The target is a COG4315 family predicted lipoprotein from Cytophagales, possibly just one domain of it.

Target sequence: MGKTLYGFKNDKFNKNNYTNQNAAHDAVWPIYETDQIVVPSTLDKNNFGSITLFGKKQLTYKGWPLYYFDQDGNTRGANKGISFPRAGVWPVVNKDIAAAPQ

Starting nanobody, numbered sequentially rather than by an antibody scheme: EVKLVESGGGLVQPGGSLRLSCAASGSLFTLIYMGWYRQTPGKQRDLVADIYSPGVTDYGDSVKGRFTISRDNTKNTVYLQMNSLKPEDTAVYYCYGIDSRVNRYWGQGTQVTVSS

Modelled complex:
Amino acid sequence: MGKTLYGFKNDKFNKNNYTNQNAAHDAVWPIYETDQIVVPSTLDKNNFGSITLFGKKQLTYKGWPLYYFDQDGNTRGANKGISFPRAGVWPVVNKDIAAAPQ
Amino acid sequence: EVKLVESGGGLVQPGGSLRLSCAASGSLFTLIYMGWYRQTPGKQRDLVADIYSPGVTDYGDSVKGRFTISRDNTKNTVYLQMNSLKPEDTAVYYCYGIDSRVNRYWGQGTQVTVSS
Repeated sequence: MGKTLYGFKNDKFNKNNYTNQNAAHDAVWPIYETDQIVVPSTLDKNNFGSITLFGKKQLTYKGWPLYYFDQDGNTRGANKGISFPRAGVWPVVNKDIAAAPQ
Repeated sequence: EVKLVESGGGLVQPGGSLRLSCAASGSLFTLIYMGWYRQTPGKQRDLVADIYSPGVTDYGDSVKGRFTISRDNTKNTVYLQMNSLKPEDTAVYYCYGIDSRVNRYWGQGTQVTVSS
């Protein structure tokens, strides 16, 4: 069990449309890097992939690029990102999420 | 102190166009999101447009294809180009911004009236 993972509504299948290398912007929703973190045990391990982004590898699930929300901190189960900036912009990624759109 | 000031509202005939501007002042160089909401009396504020980063935008369904949001980060200014205006677009339009600490800021609003 780890920190809550989110997708971004404007992302596409294996395509990160959020991260833009502006430090203040990117720090609010940090990418989930595959090289540094064990994959979440609550997700179906057969649905993971990765993408390369600015020299780093970002984990994906069913094509959703995965992010943390900075305001959740290191608190297990925190999900403050579900309402920021409004509902639906950053859905929580769970096992049964529909695949990211093409 | 963060301050958002809208301009460009007014009276316009159906089918016309307006361009709204929202200038941010104070310590706003860390605004990560900017956008527009609108409100008619007795209703909640509705999303008009968000801009999350260059080229990454959302629109409310009723304005998609007619309105365009853009941002000039060098001037800390967001714009809303409103084309093909309808009477239903009559509302107070509020600029908003969100900083990197996730604080929200609202402008005072500018009235847009679309009437014959």

All structures and effects on binding described here are computed predictions, not laboratory measurements.

What verdict would you give a nanobody with glutamine in place of Thr30 and threonine in place of Val102? Favourable: predicted binding goes up, and this candidate becomes the incumbent. In CDR1, Thr30 had no steady contact, whereas the longer glutamine hydrogen-bonds to the target's Asn22 and rests against Ala24. In CDR3, Thr102 keeps valine's contacts with the target's Gln71 and Phe84 but loses Phe69. Neither substitution can claim the gain alone.

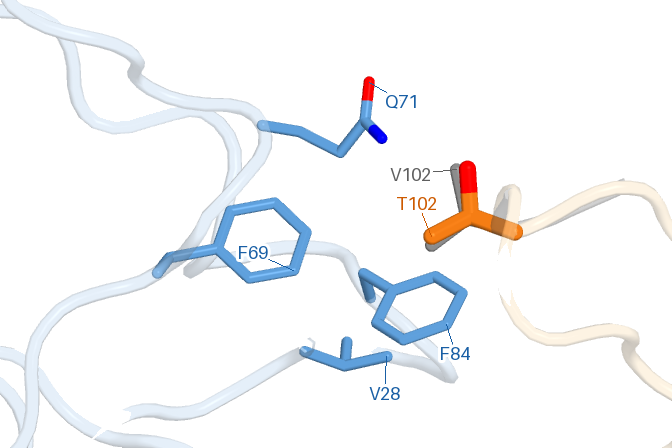
Threonine in place of Val102 near the target's Phe69, Gln71 and Phe84, with the old side chain gray, the new one orange and target residues blue. Each close-up shows one of several predicted models, with close polar atoms joined by dashes; a bond that most other predictions lack is treated as absent in the text.

Does isoleucine in place of Tyr52, in CDR2, favour binding or disfavour it? The prediction disfavours it. Tyrosine lies against the target's Phe8 and Val89 and hydrogen-bonds to Arg86 and, through a backbone link, His25. Isoleucine keeps only Phe8, and the binder's Thr57 loses its backbone bond to the target's Asn10. With the loop otherwise unchanged, isoleucine seems unable to make up for these losses.

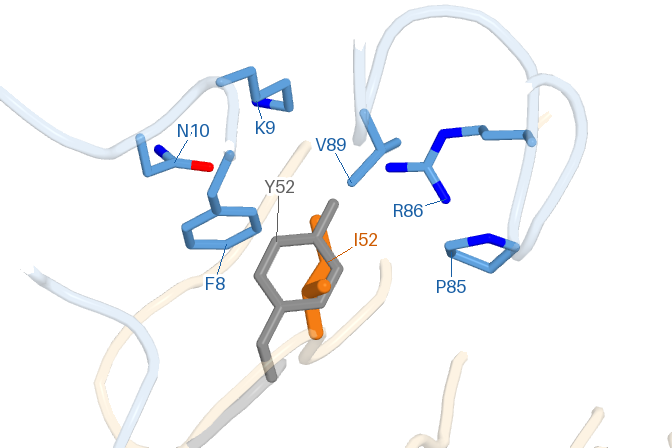
Isoleucine in place of Tyr52, with the target's Phe8, Arg86 and Val89.

If the binder carried threonine in place of Tyr33, would binding get stronger? No, it is predicted to weaken. This CDR1 tyrosine hydrogen-bonds to the target's Tyr18 and Trp29 while nestling against Tyr18, Phe84 and Pro85. Threonine makes no lasting contact, probably because it lacks both the ring and the reach.

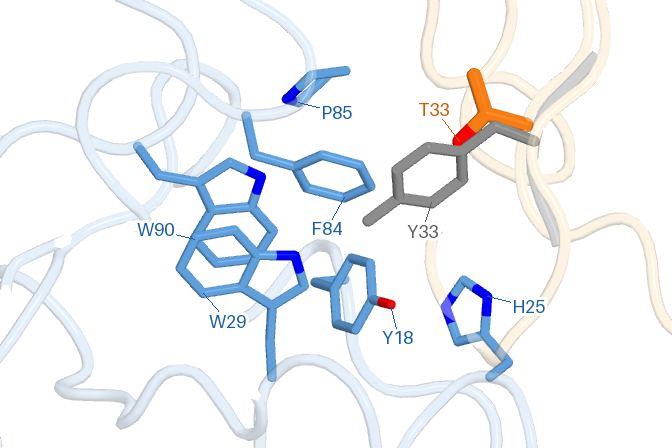
Threonine in place of Tyr33, with the target's Tyr18, Trp29, Phe84 and Pro85.

Might arginine in place of Gly55 make a weaker binder? Not weaker, just about equivalent in the prediction, so the incumbent stays. Neither residue engages the target steadily from this CDR2 position, and the loss of the bond from the binder's Thr57 to the target's Asn10 has no evident cost.

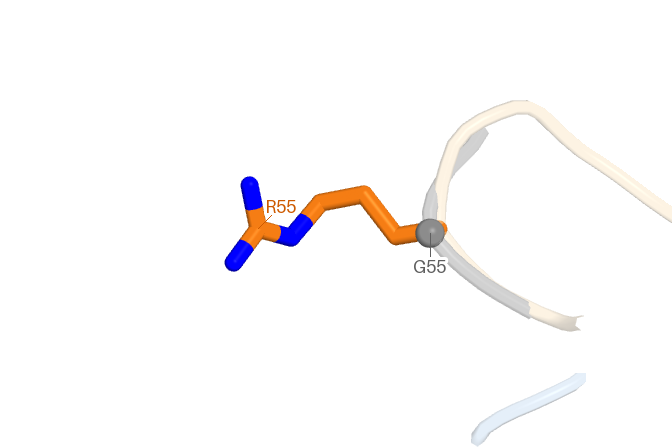
Arginine in place of Gly55, with no target residue close enough to be drawn.

Does aspartate in place of Arg104 disrupt association with the target? Yes, predicted association is severely disrupted. The CDR3 arginine leans on the target's Pro85 and hydrogen-bonds to its backbone. Aspartate, short and unable to donate that bond, makes no steady contact. The binder's Tyr33 also loses the target's Tyr18, suggesting that the damage spreads.

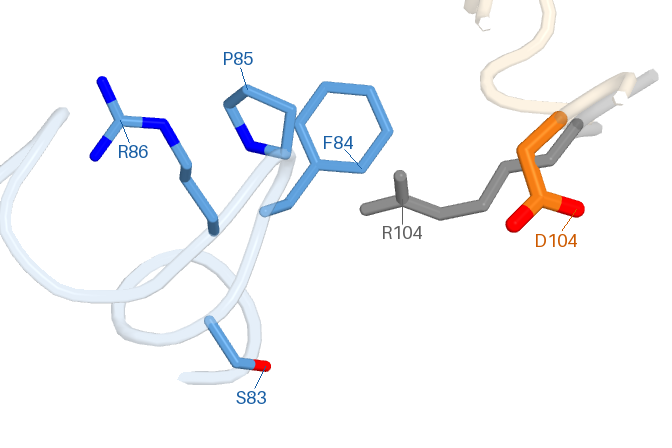
Aspartate in place of Arg104, with the target's Phe84, Pro85 and Arg86.

What is your best estimate for threonine in place of Asp50, asparagine in place of Tyr52 and leucine in place of Ile98? They greatly weaken binding, by the computed estimate. The incumbent's Asp50 forms a salt bridge with the target's Arg86, which Tyr52 also bonds, while Ile98 touches the target's Phe84. Removing both partners of Arg86 may be costly, but this candidate has no reliable pose to examine.

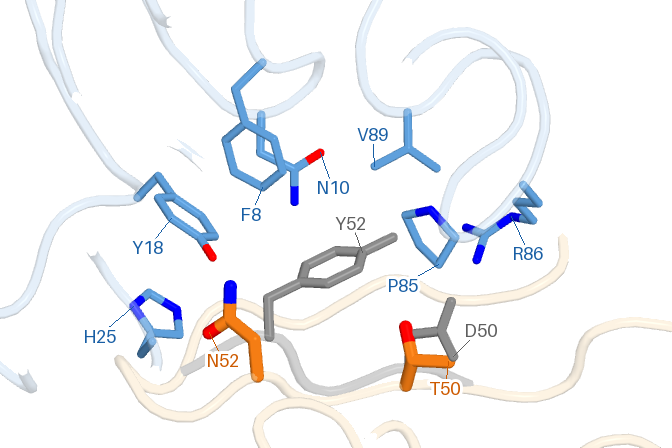
Asparagine in place of Tyr52 and threonine in place of Asp50, laid onto the earlier design's pose near the target's Phe8 and Arg86.

How would you judge phenylalanine in place of Gln30, serine in place of Tyr52 and tryptophan in place of Ile98? Very unfavourably: predicted binding drops steeply. Phe30 and Ser52 hold none of their predecessors' contacts. Trp98 does lie against the target's Phe84 and Pro85, but the binder's Tyr33 exchanges the target's Tyr18 and Trp29 for Trp90, hinting at a shifted interface.

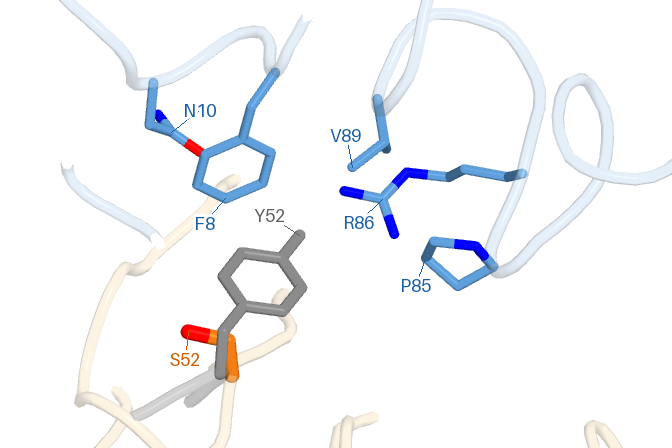
Serine in place of Tyr52, with the target's Phe8, Arg86 and Val89.

Do phenylalanine in place of Tyr52 and tryptophan in place of Asp58 favour binding? They strongly disfavour it in the prediction. Asp58, in CDR2, forms salt bridges with the target's Lys9 and Arg86. Tryptophan removes that charge, and phenylalanine lacks tyrosine's hydroxyl. This positive patch plausibly needs polar partners, though no trustworthy pose emerges to confirm it.

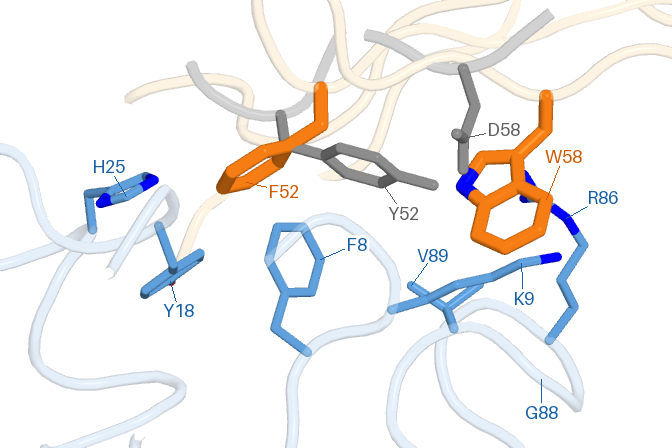
Phenylalanine in place of Tyr52 and tryptophan in place of Asp58, with the target's Phe8, Lys9 and Arg86.

With arginine in place of Gln30, phenylalanine in place of Ile32 and serine in place of Asp58, would binding get stronger? No, it is expected to be far weaker. Ile32, in CDR1, fits against the target's helical His25 and Val28, where a ring might be too bulky, and serine cannot supply Asp58's salt bridges. The pose is too uncertain to apportion blame.

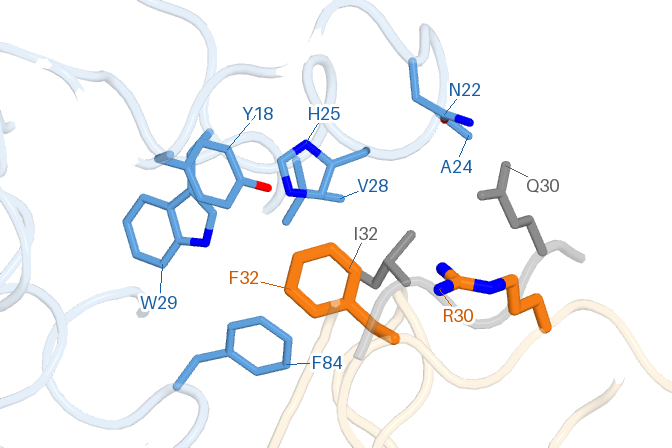
Phenylalanine in place of Ile32 and arginine in place of Gln30, with the target's Asn22, Ala24, His25 and Val28.

Would glutamate in place of Tyr52, histidine in place of Asp58 and asparagine in place of Arg101 make a weaker binder? Yes, a much weaker one is predicted, again without a dependable pose. The binder's Arg101 only grazes the target's Gln71, so suspicion falls on losing Asp58's charge and putting an acid beside the target's hydrophobic Phe8 and Val89.

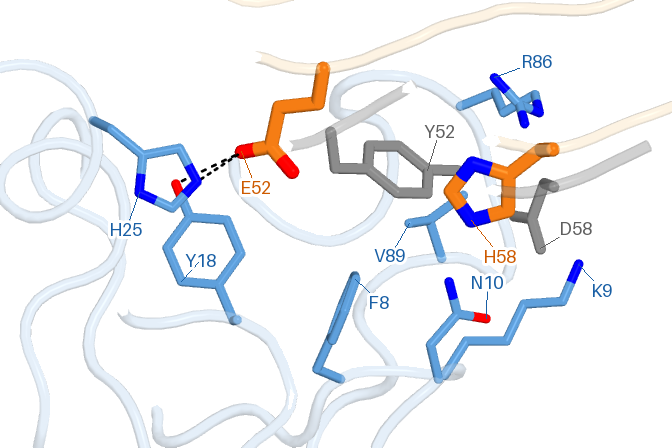
Glutamate in place of Tyr52 and histidine in place of Asp58, with the target's Phe8, Lys9, Arg86 and Val89.

Does isoleucine in place of Leu31 disrupt association? No, predicted association is promoted, and this candidate becomes the incumbent. Neither CDR1 residue steadily touches the target, so the contacts do not explain the gain.

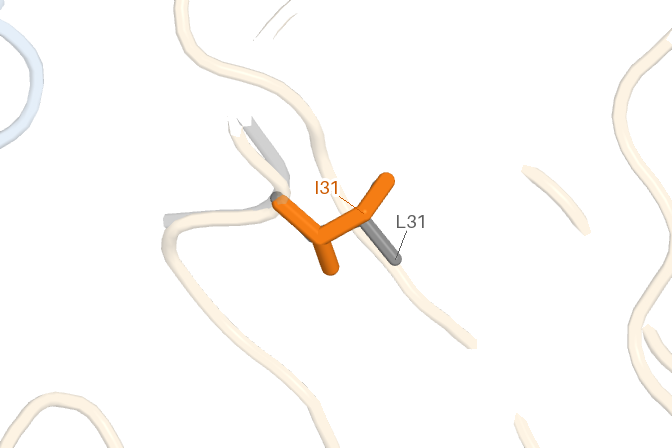
Isoleucine in place of Leu31, with no target residue near enough to show.

Would you estimate that asparagine in place of Gln30 and phenylalanine in place of Ile98 strengthen, weaken or preserve binding? They weaken it, by this prediction. Asn30 loses the target's Asn22 and Ala24, perhaps because it is shorter than glutamine. Phe98 meets the target's Phe84 and Pro85, as isoleucine does in the incumbent, while the binder's Thr102 slips off the target's Gln71.

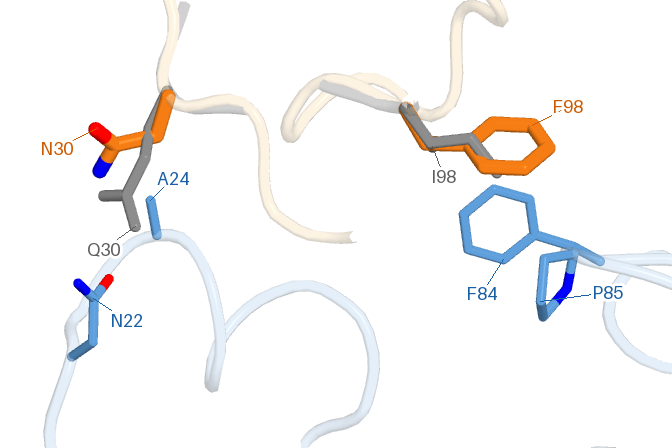
Phenylalanine in place of Ile98 and asparagine in place of Gln30, with the target's Asn22, Ala24, Phe84 and Pro85.

What verdict do threonine in place of Tyr52 and leucine in place of Ser53 deserve? Unfavourable: modelled binding goes down. Leu53 keeps serine's contact with the target's His25 and adds Asn22, but Thr52 merely brushes the target's Phe8, and the binder's Tyr33 loses the target's Tyr18. The added contact apparently cannot offset these losses.

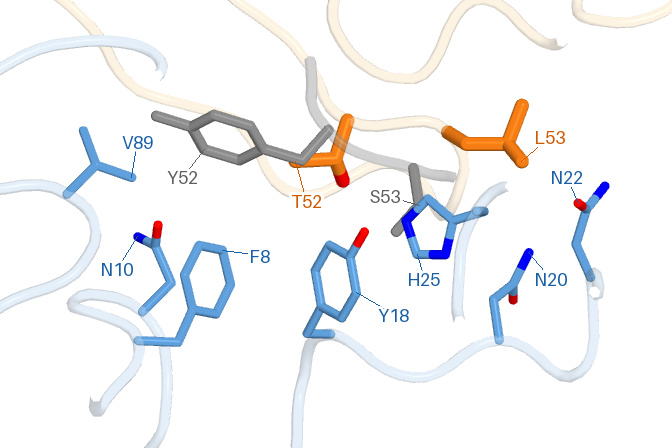
Threonine in place of Tyr52 and leucine in place of Ser53, with the target's Phe8, Asn22 and His25.

Does aspartate in place of Ser100 favour binding or disfavour it? Neither, the prediction suggests, and serine stays. Both CDR3 residues sit against the target's Ala24, which offers the new charge no partner.

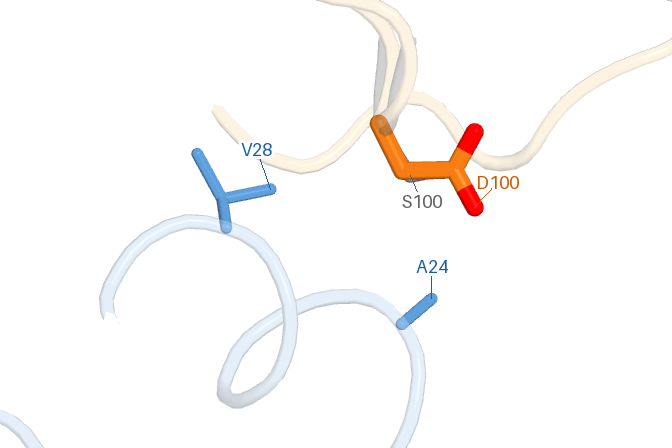
Aspartate in place of Ser100, with the target's Ala24 and Val28.

If the binder carried isoleucine in place of Tyr52, arginine in place of Gly55 and aspartate in place of Ser100, would binding get stronger? No, predicted binding weakens. Arg55 now hydrogen-bonds to the backbone of the target's Asn17 and Thr19, and Asp100 stays against Ala24. But Ile52, though touching the target's Phe8 and Val89, lacks tyrosine's hydrogen bonds, and the binder's Tyr33 loses the target's Tyr18 and Trp29, which may outweigh the new bonds.

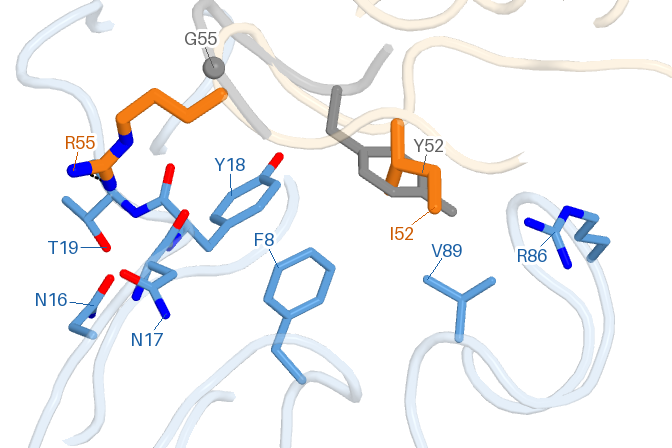
Isoleucine in place of Tyr52 and arginine in place of Gly55, with the target's Phe8, Asn17, Thr19 and Val89.

Might arginine in place of Gln30 and leucine in place of Ser100 make a weaker binder? Yes, far weaker in the prediction. Both still touch the target's Ala24, but the bond to its Asn22 is gone, and the binder's Ile32 shifts from the target's His25 to Ala24. The larger side chains may crowd this helix.

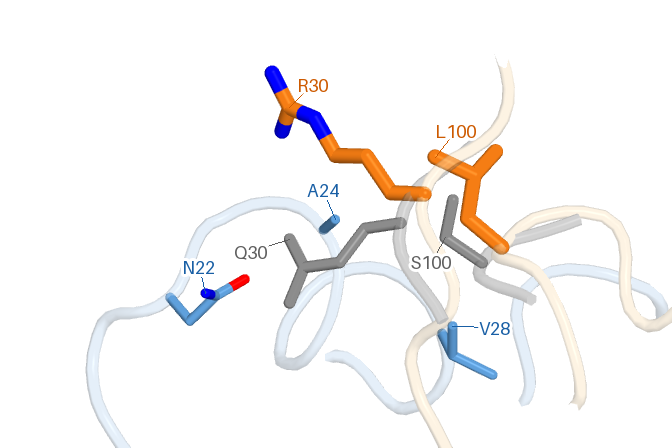
Arginine in place of Gln30 and leucine in place of Ser100, with the target's Asn22, Ala24 and Val28.

Do isoleucine in place of Tyr52, arginine in place of Gly55 and proline in place of Thr57 disrupt association? No, predicted association is promoted, and this candidate becomes the incumbent. Ile52 now nestles among the target's Phe8, Tyr18, Pro85 and Val89. Arg55 hydrogen-bonds to the target's Asn20 and the backbone of Asn16, Asn17 and Thr19, while the binder's Tyr33 keeps its partners. Pro57 gives up threonine's bond to the target's Asn10 and has no steady contact. Since the other two substitutions lost when paired with Asp100, itself neutral, proline may shape CDR2 so that they fit, though it is never tried alone.

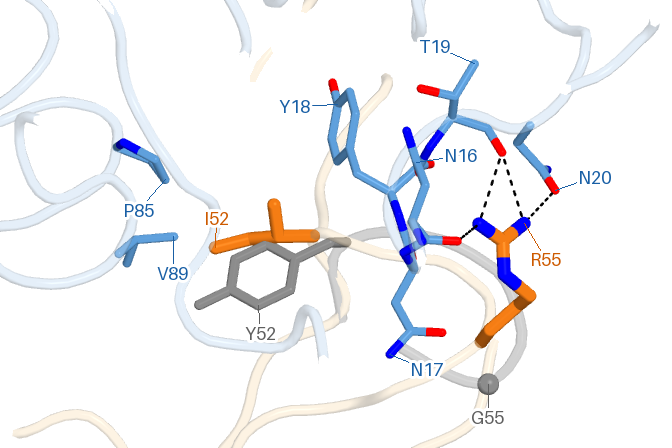
Isoleucine in place of Tyr52 and arginine in place of Gly55, with the target's Asn16, Asn17, Tyr18, Thr19, Asn20, Pro85 and Val89.

That candidate is the best overall, carrying Gln30, Ile31, Ile52, Arg55, Pro57 and Thr102. It has a confidently modelled interface and is predicted to bind far better than the starting nanobody.

Final sequence: EVKLVESGGGLVQPGGSLRLSCAASGSLFQIIYMGWYRQTPGKQRDLVADIISPRVPDYGDSVKGRFTISRDNTKNTVYLQMNSLKPEDTAVYYCYGIDSRTNRYWGQGTQVTVSS

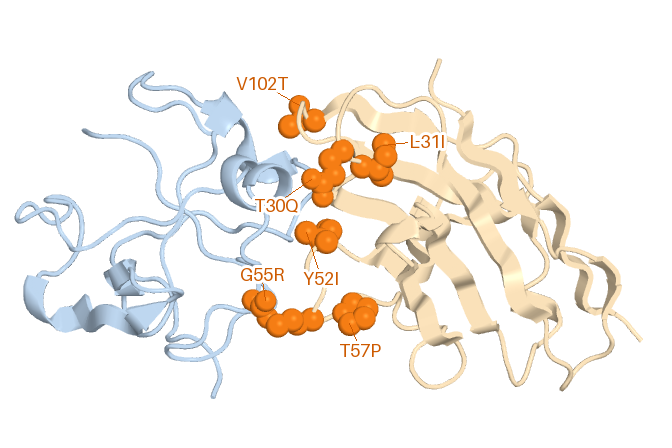
The final complex, with the target pale blue, the binder pale orange and side chains that differ from the start as orange spheres.

What, then, does this target want? The predictions favour tyrosine at binder position 33, spanning the target's Tyr18, Trp29, Phe84 and Pro85, and arginine at 104 to bond the backbone of Pro85. They favour acids at 50 and 58 facing the target's Arg86 and Lys9, glutamine at 30 to reach its Asn22, and isoleucines at 32 and 98 against its helix and Phe84 respectively, though these preferences rest on combined substitutions. Isoleucine at 31 helps for reasons the contacts do not show. Position 52 does best with tyrosine unless isoleucine arrives together with Arg55 and Pro57, when CDR2 also grips the target's Asn16 to Asn20 loop. The predictions argue against shortening Tyr33, reversing the charge of Arg104, and combinations that remove the acids, put small polar residues at 52 or add bulk beside the target's Ala24.